Researcher: The target is immunity protein 35 of a polymorphic toxin system from Pseudonocardiaceae: MTDEEREWVAEEAPRMFAVVERDPEFQVAAWGLAFEDSAQVVSEDGTVRMNLQGPESCLHLFRGSELMWLDDVPHVPAACLPDHQVRPG

The starting binder is this antibody Fv: VH: QVQLVQSGAEVKKPGSSVKVSCKASGGSIRSHAHSWVRQAPGQGLEWMGWIVLLYGAFNYAQKFQGRVIITADESSNTAYMELNSLKSEDTAVYYCAKLASDYEGYDIDIGETYIDIWGQGTMVTVSS VL: DIVLTQTPLSLPVSLGDQASISCRSSQSVVSSHGNDMLHWYLQKPGQSPKLLIYKASNRYSGVPDRFSGSGSGTDFTLKISRVEAEDLGVYFCSQLNRYGQITFGAGTKLELK

Computed backbone of the complex, before any changes:
Amino acid sequence: MTDEEREWVAEEAPRMFAVVERDPEFQVAAWGLAFEDSAQVVSEDGTVRMNLQGPESCLHLFRGSELMWLDDVPHVPAACLPDHQVRPG
Amino acid sequence: QVQLVQSGAEVKKPGSSVKVSCKASGGSIRSHAHSWVRQAPGQGLEWMGWIVLLYGAFNYAQKFQGRVIITADESSNTAYMELNSLKSEDTAVYYCAKLASDYEGYDIDIGETYIDIWGQGTMVTVSS
Amino acid sequence: DIVLTQTPLSLPVSLGDQASISCRSSQSVVSSHGNDMLHWYLQKPGQSPKLLIYKASNRYSGVPDRFSGSGSGTDFTLKISRVEAEDLGVYFCSQLNRYGQITFGAGTKLELK
């Protein structure tokens, strides 16, 4: 697997998000992948699968929820990011 | 008041497909959450899946994954359920159903609803 | 999946009797908003089901006040204070989970002795 191949896959990857609820307690209602014209959403334990028109549809289906984009969770290895340098501590 | 009128009875052979229609009146299908439920003769009720056309959202019961397709057509105000690879145990009455809205029809909280309106049912018989 | 167990499966009555039907769920049916997502339907012979009680205790529009629902969490009861001929048929409990998935109890047939 070349660095160029990893970089291309990372750039093509859909964004991952969580659907979170805060009342009565903070919890994850669902996990999602955002594509250009759809979202694929699964229940918290992964056993229920839903197709949606977009991530914002979750706010109507899970009323009172919020979208939490997981940009700080690597779906793209640090070595694949432009200008990124990681040094072991 | 919303009413749901389904297509007529069908007789099918094993291995074929059936597509049942459900025409809504008294409201737009686009903003409704629609569910499909079947009942084999002398048996209980079995949920198959739901659709919300407005959000392009759908969900199928695991038992029917890969065999069921639930769709809706806004222009004809009609929901559809297609079941493929039919077997004799698929002989049942198929109901379309509407899930209640908790407000003026803008939002559908899918985990806070229930079936409020049922169609009259469509008998599908699968036999040689 | 949540399993709903109804008892009894058959309930023979005389007209005017009080009737009581139990539904027990394998897991809590309380939603994230605190509602008991347990509902009751009546299916008369040759007809589609009709909603009687939603969210454990709320009578649907047009349902006579002789019908009442109670319970919470996992244990639910439907009561009919005075059975009339039009009440005969099969009663189903139903639950809807956070993702809109529905299961039904096996039904209780209310029939004349």

Where do they meet?

Modeller: On the target's strand around V48 to L52, its helix carrying S57, H60 and L61, the following F62 and R63, and a patch around E21 and A29. Antibody residues are marked HC or LC for heavy or light chain and numbered sequentially along each; unmarked residues are the target's. All structures and binding changes here are computed predictions, not measurements.

Researcher: What does LC Y99G, in CDR-L3, do?

Modeller: It ranks lower than the parent, meaning the best design so far. The tyrosine hydrogen-bonds to the backbone of A29 and E44 and lies against A29, S43, V48, M50 and F62. Glycine only grazes T47 to M50, probably leaving that largely hydrophobic space empty.

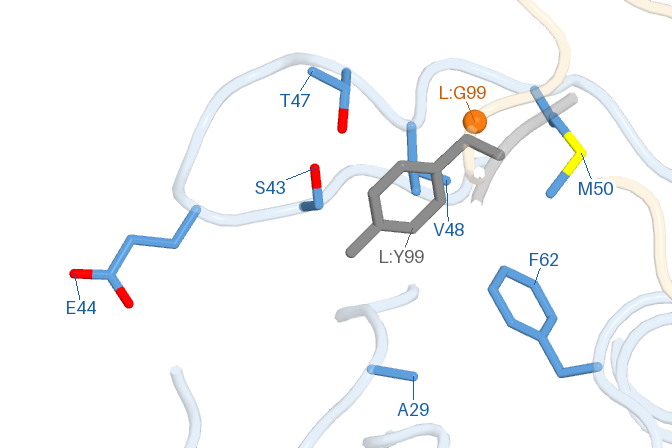
LC Y99G near A29, E44, V48, M50 and F62, with the old side chain gray, the new one orange and target residues blue. Each close-up shows one of several predicted models, with close polar atoms joined by dashes; the text counts only contacts that most of the models share.

Researcher: And LC S32Y with LC H33Y, in CDR-L1?

Modeller: Predicted binding is essentially unchanged, so the parent stays. Both original residues only skim the target. LC Y32 rests against E21, D23 and P24 and bonds to the D23 backbone, while LC Y33 bonds to the backbone of R63 and G64. However, the pose shifts and CDR-H2's backbone bonds rearrange, which may offset these additions.

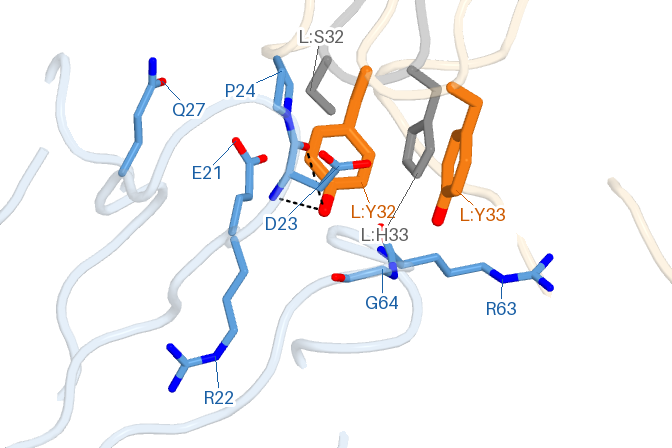
LC S32Y and LC H33Y near E21, D23, P24, R63 and G64.

Researcher: What about HC G56S, in CDR-H2?

Modeller: It ranks about level and is not kept. Where glycine has little contact, serine meets N51 and forms a backbone hydrogen bond with it. HC F58 loses its own bond to N51, and HC Y55 its bond to Q53, so this looks like a trade.

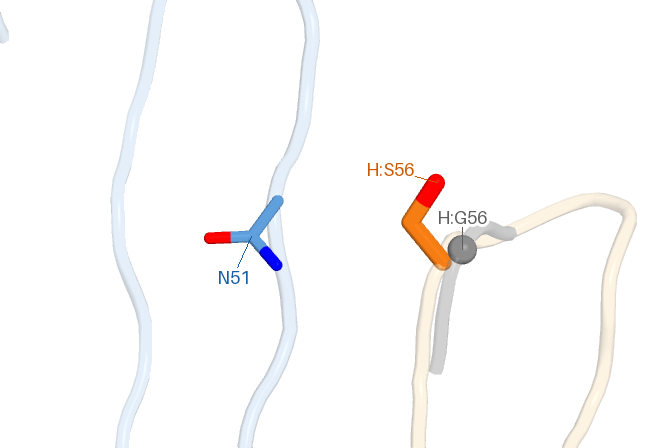
HC G56S beside N51, with the old binder laid onto the new pose.

Researcher: How does LC Y99I fare?

Modeller: It is a predicted loss. The model cannot place this variant reliably, so there are no new contacts to read. Isoleucine is hydrophobic but lacks tyrosine's ring and hydroxyl; together with the glycine result, that suggests the site needs tyrosine's reach, its hydrogen bonding or both.

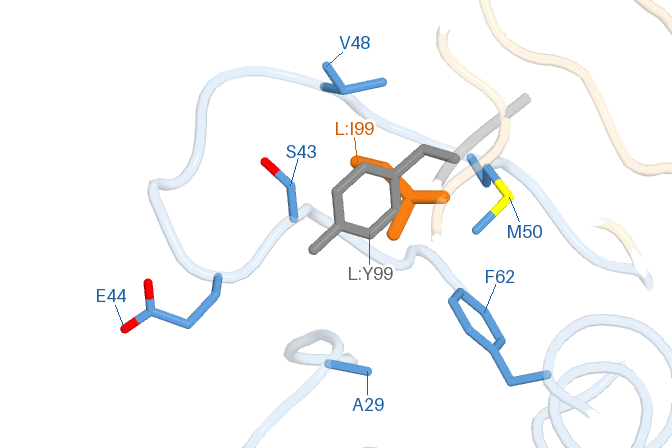
LC Y99I with A29, S43, E44, V48, M50 and F62.

Researcher: What of HC L53I plus HC G56N, both in CDR-H2?

Modeller: There is no clear predicted change, and neither is kept. HC position 53 makes no lasting target contact with either side chain. HC N56 adds hydrogen bonds to the N51 backbone, but HC N59 loses its bond to R49, perhaps another even exchange along this strand.

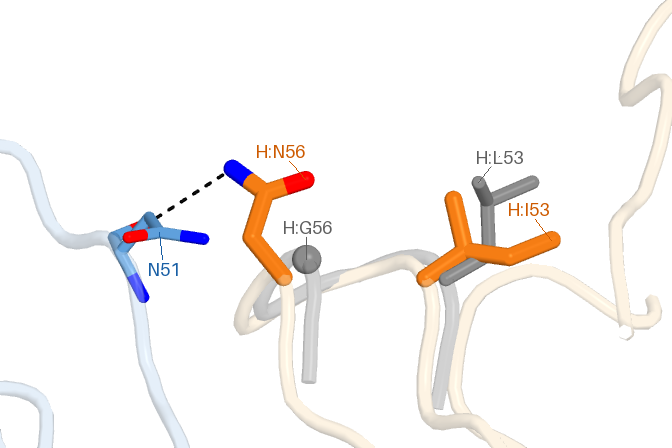
HC G56N and HC L53I with N51, the old binder laid onto the new pose.

Researcher: And HC G111Y, in CDR-H3, with LC S32T?

Modeller: The pair is far less likely to bind, by the model. In the parent, HC G111 brushes L61 and LC S32 brushes the E21 patch; the variant has no dependable pose. A tyrosine may not fit in the glycine's place, but this step cannot separate the mutations.

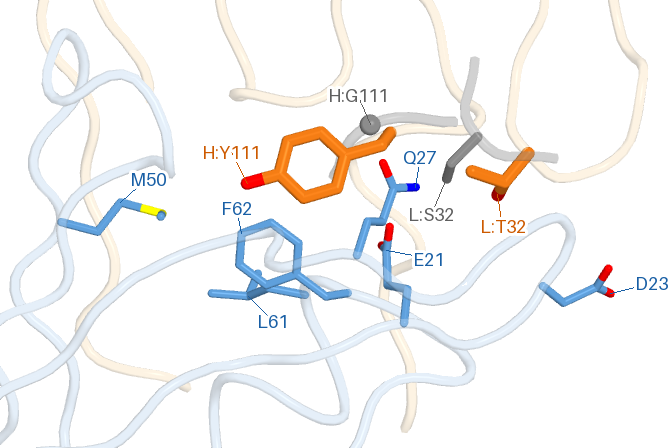
HC G111Y and LC S32T with E21, Q27, M50, L61 and F62.

Researcher: What happens with HC D109F, in CDR-H3?

Modeller: Predicted binding is improved, and this becomes the parent. Aspartate lies against R63 alone, whereas phenylalanine spreads across H60, L61, F62 and R63. HC I108 gains a backbone bond with H60, although HC I110 loses its packing against L61. A broad nonpolar ring seems to suit this helix end better than a small charged group, despite the nearby arginine.

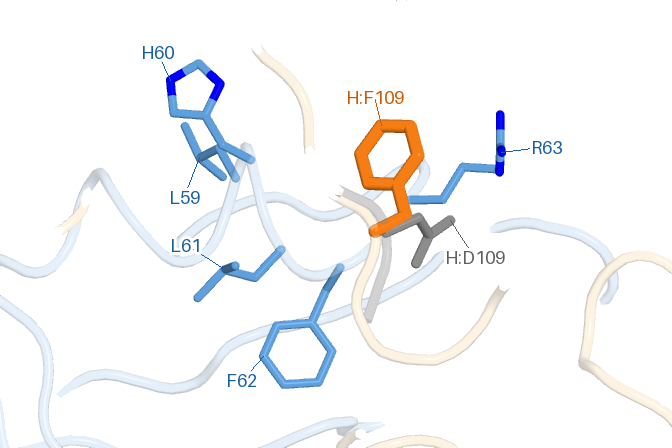
HC D109F beside H60, L61, F62 and R63.

Researcher: How about HC I108V, in CDR-H3, with LC S32N?

Modeller: That is a predicted gain, and both are carried forward. HC V108 keeps the backbone bond with H60. LC N32 hydrogen-bonds to E21, which serine hardly reaches. The longer amide is a plausible cause, though the valine may also contribute.

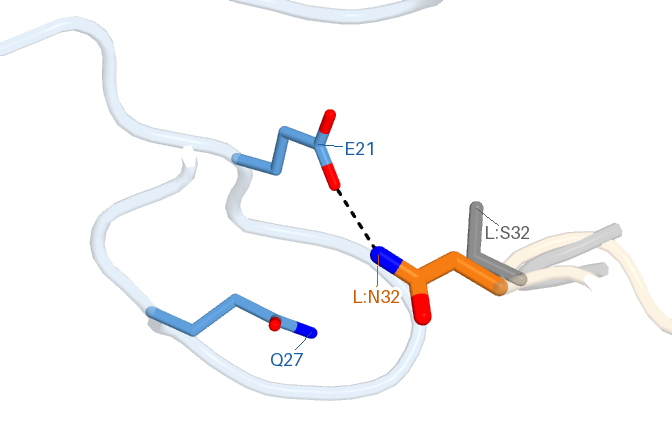
LC S32N beside E21 and Q27.

Researcher: And HC A57V, in CDR-H2, with HC I110L, in CDR-H3?

Modeller: They rank far lower. Valine presses against L52 and L61, which alanine only skims, and leucine adds packing against L61 while retaining the backbone bond. Elsewhere, HC W50 loses M50, HC N59 its bond to R49, and LC R98 a bond to Q27. Crowding around L61 may unsettle the wider interface, though neither mutation can be blamed alone.

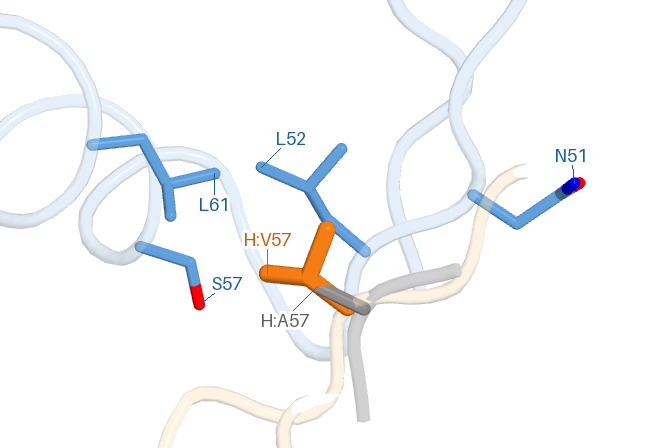
HC A57V among N51, L52, S57 and L61.

Researcher: What does LC R98Y do in CDR-L3?

Modeller: Predicted binding is sharply reduced. Arginine forms a salt bridge with E21, bonds to Q27 and touches A29. Tyrosine hydrogen-bonds to E21 and contacts A29 and F62, but gives up the salt bridge and the Q27 bond; HC N59 also loses its bond to R49. Added packing apparently cannot replace the charge pairing.

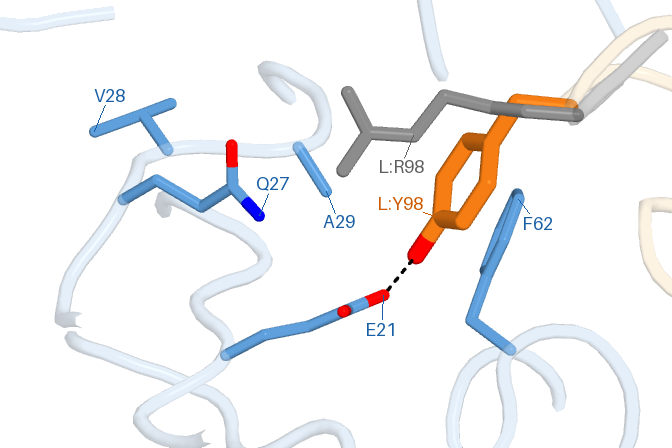
LC R98Y near E21, Q27, A29 and F62.

Researcher: And HC F58R, in CDR-H2?

Modeller: It brings a large predicted loss. The backbone bond with N51 survives, but the ring's packing against N51 goes. Hydrogen bonds from HC Y55 and HC V108 to H60 also disappear, as does HC F109's contact with L61. The flat ring may help seat the heavy chain in a way flexible arginine cannot.

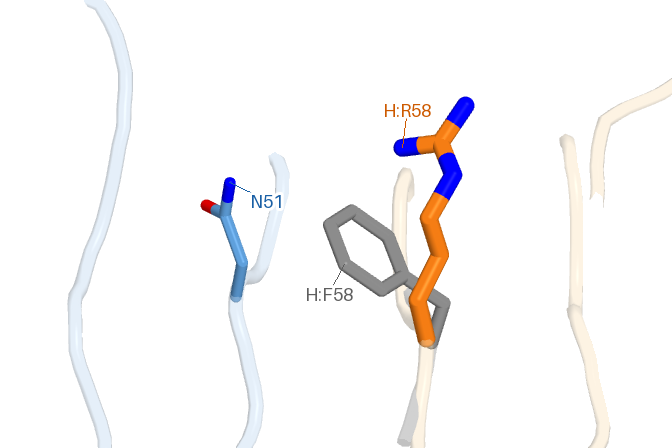
HC F58R beside N51.

Researcher: What about LC Q101W, in CDR-L3?

Modeller: It ranks far lower. Both side chains lie against V48. HC Y55 loses its bond to H60, but new polar contacts appear at Q53, S57 and R63, so the contacts do not readily explain the drop. Tryptophan may simply be too bulky.

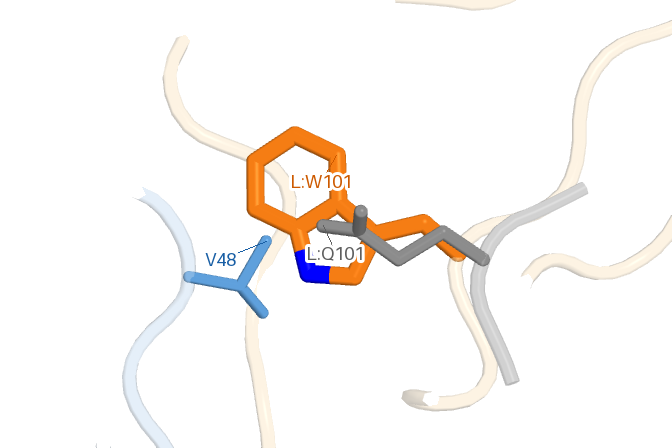
LC Q101W beside V48.

Researcher: How does LC H33N, in CDR-L1, compare?

Modeller: It is about as likely to bind, by the model, and histidine stays. Asparagine retains little of histidine's contact with R63, and LC R98 loses its bond to Q27. Neither interaction therefore seems decisive.

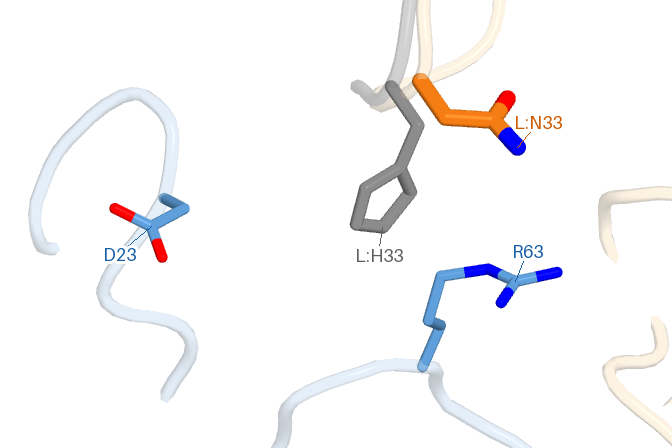
LC H33N near D23 and R63.

Researcher: And HC Y55D, in CDR-H2?

Modeller: Predicted binding is greatly reduced. Aspartate still touches S57 and H60 and bonds to H60, but the backbone bond with Q53 gives way to one with S57. HC V108 loses its bond with H60, and new contacts at L61 and R63 do not compensate. The helix face probably prefers an aromatic ring to a carboxylate, which is costly to take out of water.

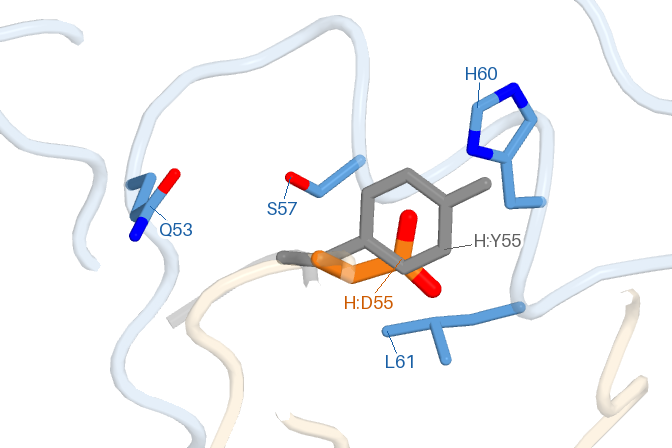
HC Y55D near Q53, S57, H60 and L61.

Researcher: What comes of HC F109D with LC N32S?

Modeller: Restoring those starting residues is a large predicted loss. Aspartate touches only R63, serine gives up the E21 bond, and HC Y55 and HC V108 lose their bonds to H60. New salt bridges from HC D102 and HC D107 to R63 do not rescue it. This supports HC F109 and LC N32 together, without showing each one's share.

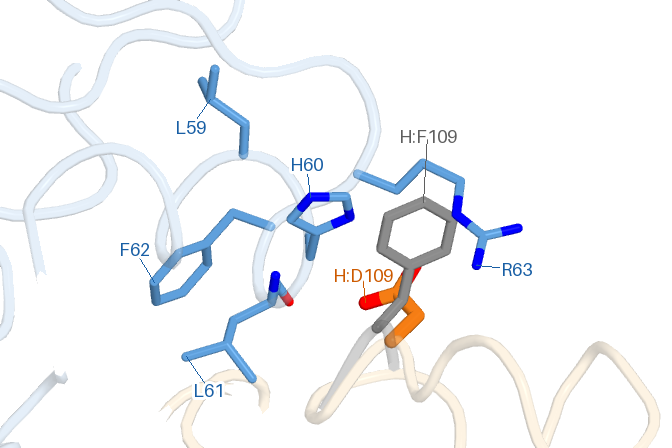
HC F109D beside H60, L61, F62 and R63.

Researcher: What does HC N59S, in CDR-H2, do?

Modeller: It ranks higher and becomes the parent. Serine, like asparagine, bonds to the R49 backbone and lies against M50, so the contacts do not explain the gain. The shorter side chain may make that bond more comfortably.

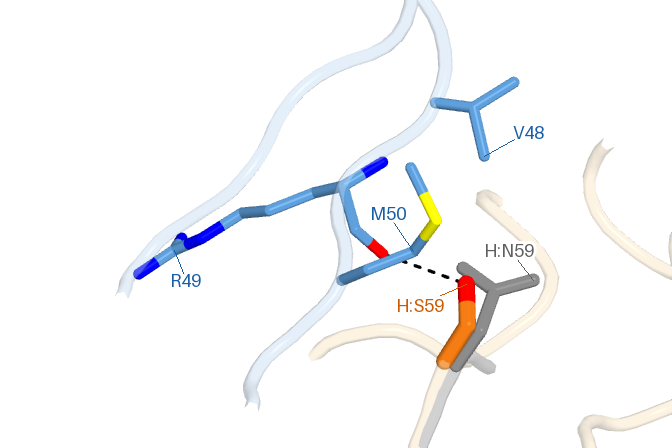
HC N59S beside V48, R49 and M50.

Researcher: Which design is best overall?

Modeller: The one carrying HC N59S, HC I108V, HC D109F and LC S32N, which ranks far higher than the start and has a confidently predicted interface: VH: QVQLVQSGAEVKKPGSSVKVSCKASGGSIRSHAHSWVRQAPGQGLEWMGWIVLLYGAFSYAQKFQGRVIITADESSNTAYMELNSLKSEDTAVYYCAKLASDYEGYDVFIGETYIDIWGQGTMVTVSS VL: DIVLTQTPLSLPVSLGDQASISCRSSQSVVSNHGNDMLHWYLQKPGQSPKLLIYKASNRYSGVPDRFSGSGSGTDFTLKISRVEAEDLGVYFCSQLNRYGQITFGAGTKLELK

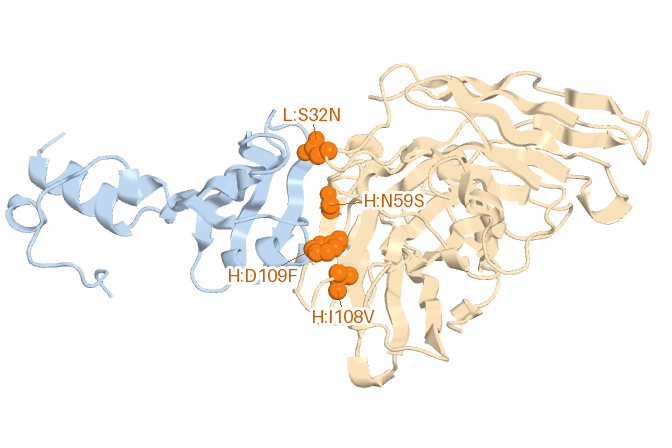
The final complex, with the target pale blue, the binder pale orange and side chains that differ from the start as orange spheres.

Researcher: So what does this target want from a binder?

Modeller: The predictions favor backbone pairing, from CDR-H2 to N51 and Q53 and from CDR-H3 to H60 and L61, supported by aromatic side chains. Those are HC Y55 on the helix, HC F58 over N51, HC F109 across H60 to R63, and LC Y99 among V48, M50 and F62. They also favor a positive LC R98 facing E21, probably helped by an amide at LC 32, and a small hydrogen-bonding residue at HC 59.

They disfavor replacing those rings with small or charged residues, or LC Y99 with isoleucine, and putting tyrosine at LC 98 or tryptophan at LC 101. Extra bulk at HC 57 or HC 111, near L61, is suspect, though seen only in paired mutations. Added contacts at HC 56 or LC 33 bring no predicted benefit, so a new contact is best judged alongside whatever it displaces.